Side-chain swaps in a minibinder for a DUF4160 protein

The target is a DUF4160 domain-containing protein from Cytophagales.

Target sequence: MSTIFHLFGFRFFYRMFDLSEPCHIHAGSGRKLCKYWIRADGTFVQAFAYYFTKSEIRKIEKALGENMTAIKASYEDDCKRAGIRPNYYQKEG

Starting binder: QNYTLEELRQAIINAMIEMMKAFMQIIKTEGSEDEEEAMADFEWLFAIAQDLMTDFLQLLKEENQ

Computed backbone of the complex, before any changes:
């Protein structure tokens, strides 16, 4: 599992088992869980989010934008080590 | 937060998918130093799925009255 950072009490991570899926990031703590798909250009699309307030979602999305370079770098490094070509989300959001 | 029955049903499905992926991570890390983190991730997701199921059953009970 790759934890990229913690912010606002949430852990931002992805699992190594998930590398076959398009690039994505989870955030969560307690009963709160979300997942965002990440496009090659660094934009993102919410896949789901449960039990977060609107304010928390705004903070999470700001954190994603501010940390996107680190997220993509971690994902690409893990793909390289696993022999997997990086695959970014391509559907319109 | 007031989810509909349909939204809760979809949330349960999504949480169970994430839980099963976390379970597969336990299998891949068995016997390694990463196993404990994988187990904690699974347990956390299992608790989330339980919370969603509880909310679903409570709402179903209320809407059947």
């Amino acid at each position: 599992m790759s934890t990229i950072f913690h912010l606002f009490g949430f852990r931002f991570f992805y699992r190594m088992f998930d590398l076959s899926e398009p690039c994505h990031i989870h955030a969560g703590s307690g009963r709160k869980l979300c997942k965002y798909w990440i496009r090659a250009d660094g934009t993102f699309v919410q896949a789901f989010a449960y039990y977060f307030t609107k304010s928390e979602i705004r903070k999470i999305e700001k954190a994603l934008g501010e940390n996107m370079t680190a997220i993509k770098a971690s994902y690409e490094d893990d793909c390289k080590r696993a022999g997997i070509r990086p695959n970014y989300y391509q559907k319109e959001g | 937060q007031n989810y509909t029955l349909e939204e809760l049903r979809q949330a349960i499905i999504n949480a169970m998918i994430e839980m099963m992926k976390a379970f597969m991570q336990i299998i891949k890390t068995e016997g390694s130093e990463d196993e404990e983190e994988a187990m904690a991730d699974f347990e956390w997701l299992f608790a989330i799925a339980q919370d969603l199921m509880t909310d679903f059953l409570q709402l179903l009970k209320e809407e059947n009255q």

All structures and binding outcomes here are computer predictions, not measurements.

1. Q: Is W44Q predicted to strengthen or weaken the complex, compared with the parent sequence (the best design so far)? A: Weaken it. In the binder's second helix, W44 rests against target F13, G28, S29 and L33 and hydrogen-bonds to the G30 backbone. Glutamine only grazes this surface, which probably needs the broad ring, and binder D41 loses its salt bridge to target R11.

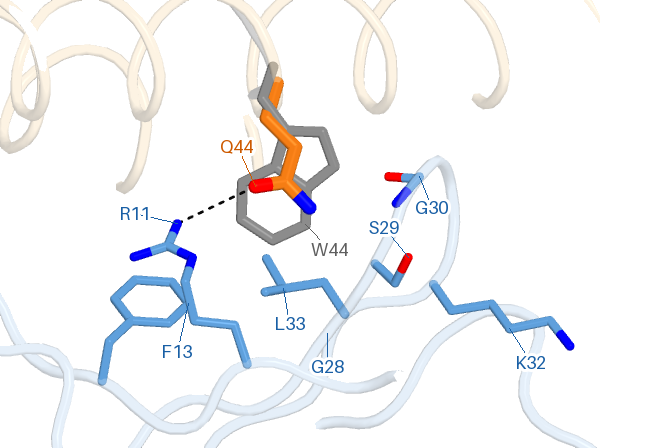
W44Q near target F13, G28, S29 and L33, with the old side chain gray, the new one orange and target residues blue. Throughout, dashed lines are the polar contacts of just the one model drawn; the text counts only contacts that most of the models share.

2. Q: Does Y3F undermine the parent sequence's modelled binding? A: Yes, it does. In the binder's opening loop, phenylalanine still touches target Y51 but loses tyrosine's hydrogen bond to that residue's backbone, suggesting that the hydroxyl matters. Binder D41's bridge to target R11 also goes.

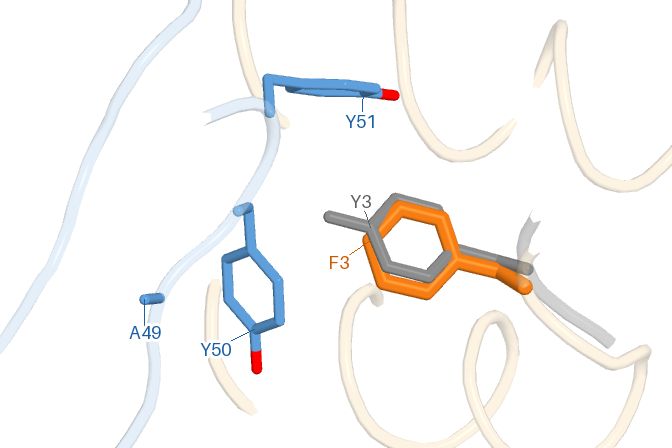
Y3F beside target Y50 and Y51.

3. Q: Which way does predicted affinity move with Q1N? A: It stays about level, and the parent sequence stands. The terminal Q1 touches target Y51 and hydrogen-bonds to the Y51 and F52 backbones. The shorter asparagine makes no lasting contact, so these interactions seem dispensable.

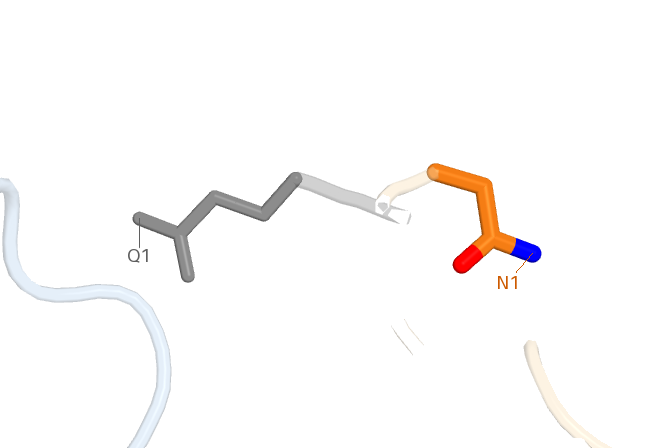
Q1N, with the old binder overlaid on the new pose and no target residue close enough to draw.

4. Q: In which direction should A11Q shift affinity? A: Sharply downward, by prediction. A11, in the first helix, sits against target Y50. The mutant keeps that contact and adds a hydrogen bond from its own backbone, but binder K21 slips off target F17. The larger side chain may disturb how the helix sits.

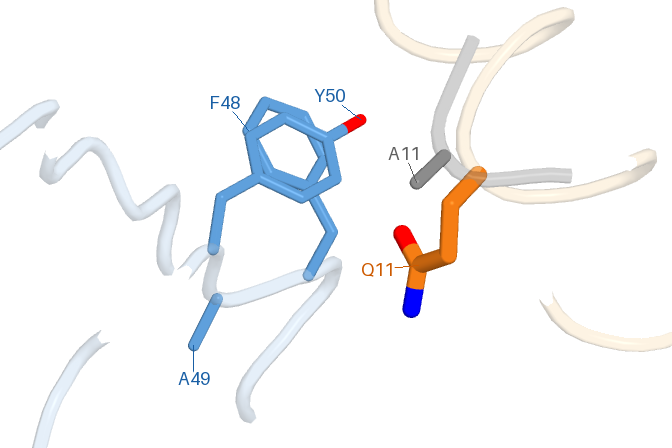
A11Q beside target F48, A49 and Y50.

5. Q: Suppose Y3W is introduced. Is binding predicted to drop? A: Yes. Tryptophan leans on target Y50 instead of Y51 and loses the backbone hydrogen bond. As with phenylalanine, a ring without the hydroxyl appears insufficient.

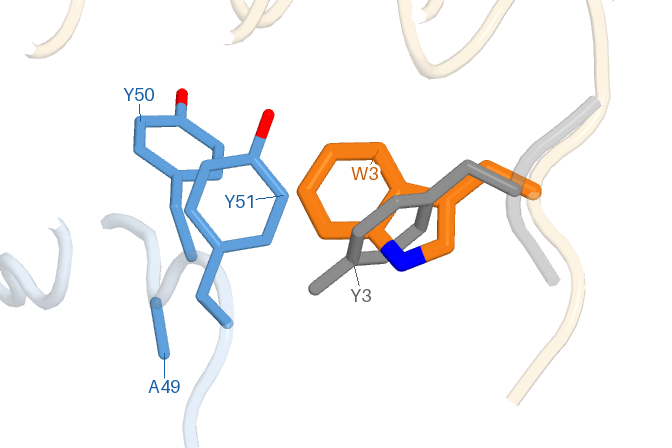
Y3W beside target Y50 and Y51.

6. Q: Do Y3K and A11R together strengthen or weaken the modelled complex? A: They weaken it greatly. Lysine gives up Y3's hold on target Y51. Arginine contacts target Y50 much as glutamine did, while binder N14 loses target F48 and Y50, and binder K21 gains contact with target D18. Either swap could be responsible.

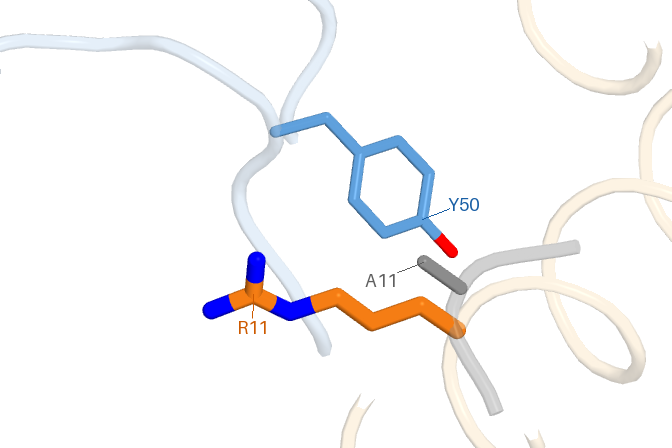
A11R beside target Y50.

7. Q: Do E37V and D51G undermine the parent sequence's predicted binding? A: No, they build on it, and this mutant becomes the parent sequence. In the second helix, E37 touches target M1 and D51 only brushes target R31 and Y51. Neither replacement makes a lasting contact, so the contacts do not explain the gain, and neither swap alone can take the credit.

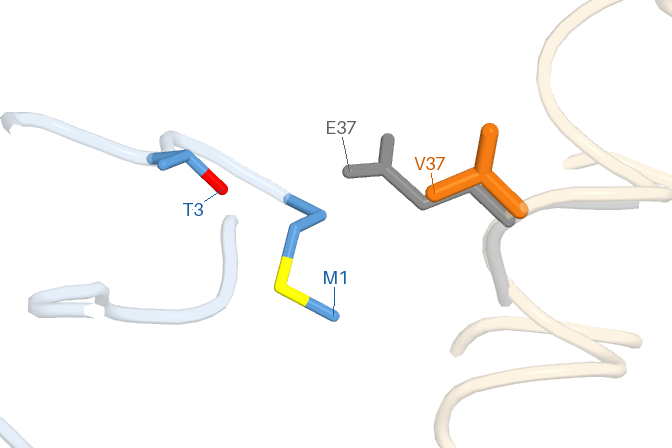
E37V near target M1 and T3.

8. Q: Where does computed affinity go with L45F? A: Far downward. L45, in the second helix, nestles against target L33. With phenylalanine, no reliable binding arrangement emerges, perhaps because a rigid ring is too bulky here.

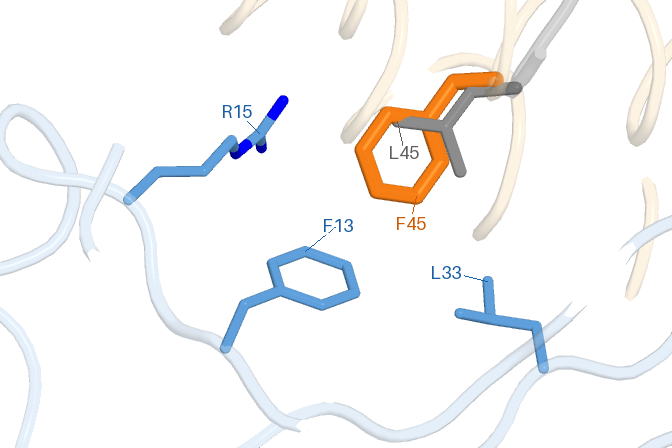
L45F near target F13, R15 and L33.

9. Q: Predict how N14Y with E18Y shifts affinity. A: It likely falls steeply, and the complex cannot be modelled with confidence. In the parent sequence's first helix, N14 touches target F48 and hydrogen-bonds to Y50, while E18 forms salt bridges with target R15 and K35 and hydrogen-bonds to H26. Tyrosines add bulk and remove the charge, but this mutant cannot separate their effects.

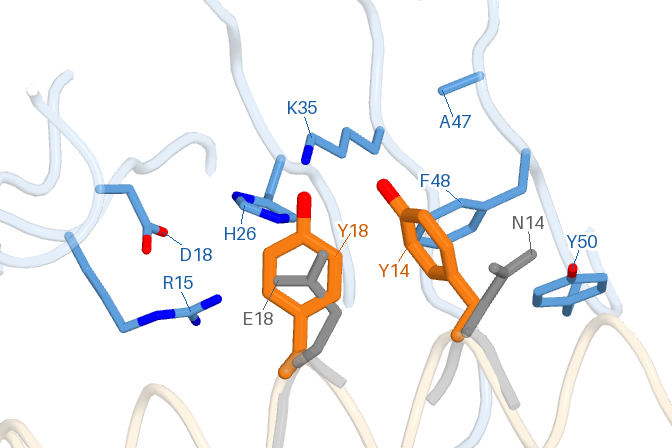
N14Y and E18Y, overlaid on the earlier pose, near target R15, H26, K35, F48 and Y50.

10. Q: With L45Y and L52V, is binding predicted to drop? A: Yes, heavily. Binder Y45 touches target F13 and L33 and hydrogen-bonds to R15, and binder V52 keeps leucine's contact with target Y51. However, binder D41 loses its bridge to R15, and binder E18 its hydrogen bond to target H26. Crowding at position 45 would fit the phenylalanine result, though valine may contribute.

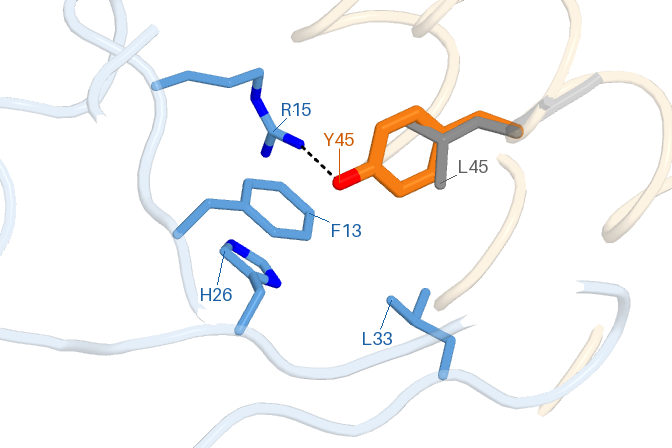
L45Y among target F13, R15, H26 and L33.

11. Q: Should E18Q strengthen or weaken the complex? A: It is predicted to weaken it greatly. Glutamine hydrogen-bonds to target R15 and touches H26, but cannot form glutamate's salt bridges to R15 and K35. Binder K21 and W44 also rearrange their contacts, with W44 leaving target L33. Since the size barely changes, the negative charge is probably what counts.

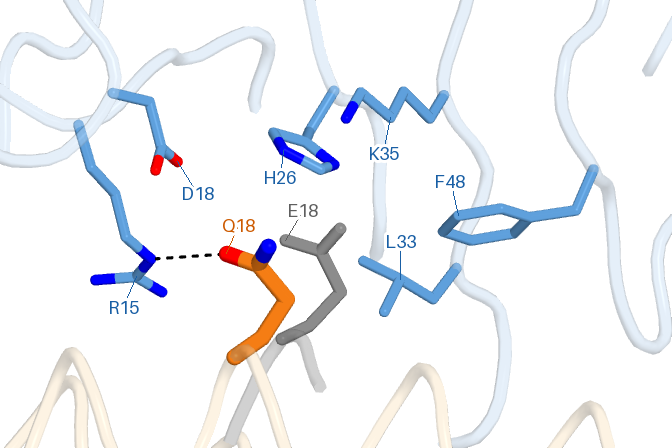
E18Q near target R15, H26 and K35.

12. Q: Do K28R and W44K undermine the parent sequence's modelled binding? A: Yes, severely, and the binder finds no dependable placement. K28, in the first helix, has no lasting target contact to lose. Lysine at position 44 removes the ring that covers target F13 and L33, making it the likelier cause given W44Q, though it is not tested alone.

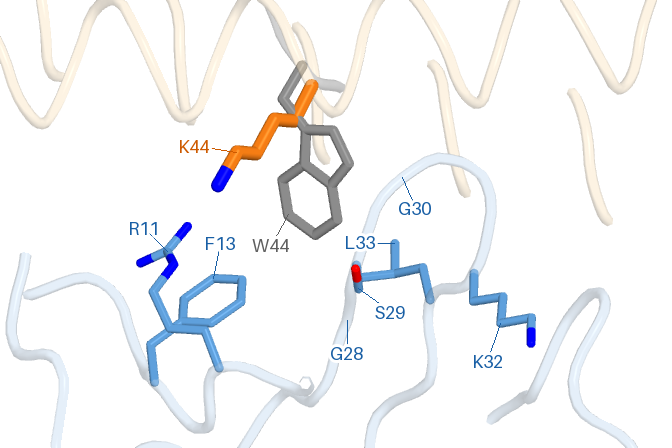
W44K near target R11, F13, G28 and L33.

13. Q: Which way does predicted affinity move with N14Y alone? A: Far downward, again without a trustworthy model of the complex. This swap is therefore damaging even with E18 intact. The space where asparagine meets target F48 and Y50 may be too tight for tyrosine.

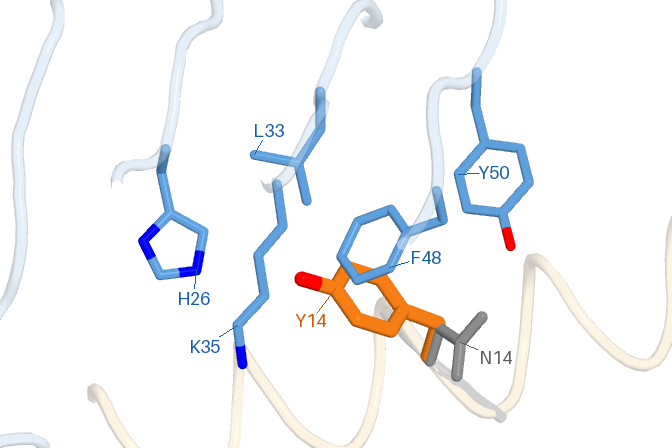
N14Y, overlaid on the earlier pose, near target H26, F48 and Y50.

14. Q: In which direction should Y3A with A22L shift affinity? A: Steeply downward, by prediction, leaving the binder's position uncertain. Alanine removes the ring and hydroxyl that engage target Y51. Leucine adds bulk in the first helix, where A22 just skims target R15. The loss fits the other Y3 swaps, but A22L may share in it.

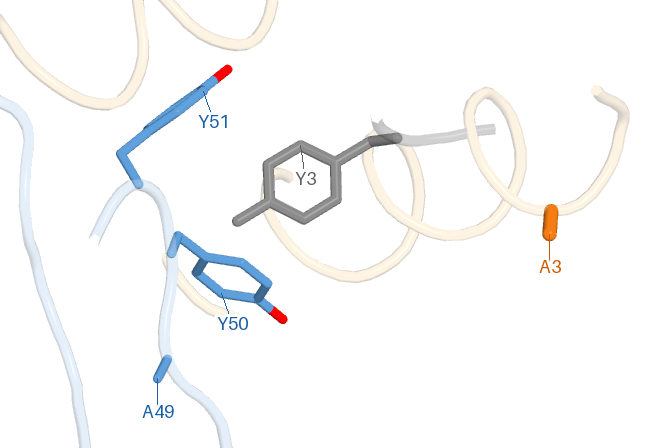
Y3A, overlaid on the earlier pose, beside target Y50 and Y51.

15. Q: Suppose L52Y is introduced. Is binding predicted to drop? A: No, it is predicted to rise, and this mutant becomes the parent sequence. In the second helix, leucine touches only target Y51, whereas tyrosine reaches R31, Y50 and Y51 and hydrogen-bonds to the R31 backbone. Binder G51's backbone also bonds to R31, while binder I48 loses contact with it. A ring with a polar tip seems to suit this partly aromatic patch.

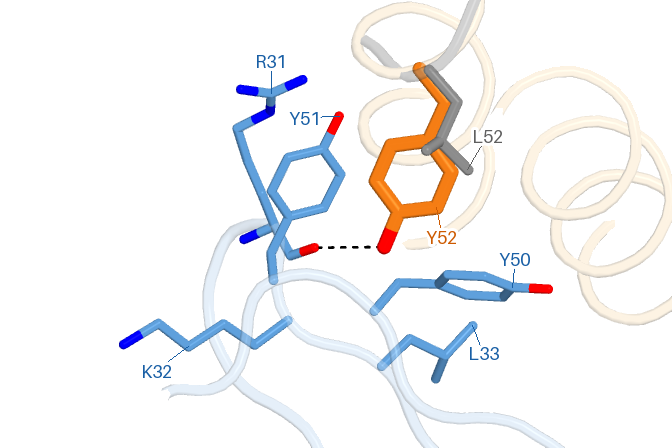
L52Y among target R31, Y50 and Y51.

16. Q: Do E18R and Y52R strengthen or weaken the modelled complex? A: They weaken it greatly, and no convincing bound arrangement remains. Position 18 now brings positive charge toward target R15 and K35, and position 52 trades its ring for another positive charge near target R31. Repulsion is plausible at either site.

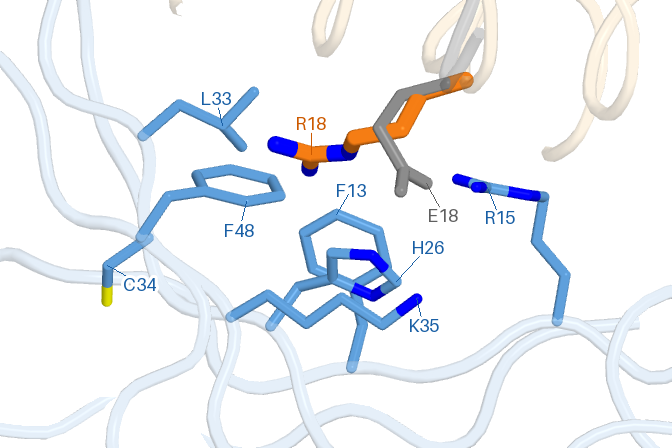
E18R, overlaid on the earlier pose, near target R15, H26 and K35.

17. Q: Does K21H undermine the parent sequence's predicted binding? A: No, it roughly keeps pace, but is not carried forward. In the first helix, K21 touches target F17 and forms a salt bridge with E21, though it lies near the like-charged K35. Histidine instead touches and hydrogen-bonds to target D18, while binder Y52 stops resting against target R31. These changes may offset one another.

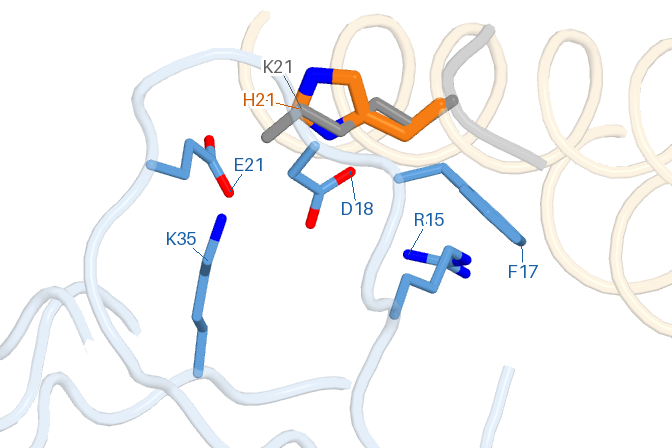
K21H near target F17, D18, E21 and K35.

The best design carries E37V, D51G and L52Y. It is predicted to bind far better than the starting binder, with a confidently modelled interface.

Final binder: QNYTLEELRQAIINAMIEMMKAFMQIIKTEGSEDEEVAMADFEWLFAIAQGYMTDFLQLLKEENQ

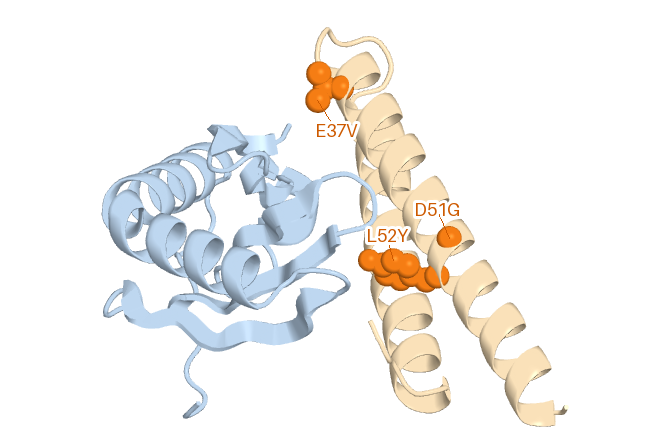
The final complex, with the target pale blue, the binder pale orange and the changed side chains as orange spheres.

For this target, the predictions favor a binder with tryptophan at position 44, covering target F13, G28, S29 and L33, and glutamate at 18, pairing with target R15 and K35. They favor tyrosines at 3 and 52, which flank target Y50 and Y51 and hydrogen-bond to the target's backbone. Binder D41 and D55 add salt bridges to target arginines, and binder M24 and Q25 meet target F17, though none of these four is varied.

The predictions also favor a small alanine at binder position 11, a compact polar asparagine at 14 and leucine at 45, while positions 1 and 21 tolerate the swaps tried. They argue against extra bulk at 11, 14 or 45, against losing the charge at 18, and against giving up the hydroxyl at 3 or the ring at 44.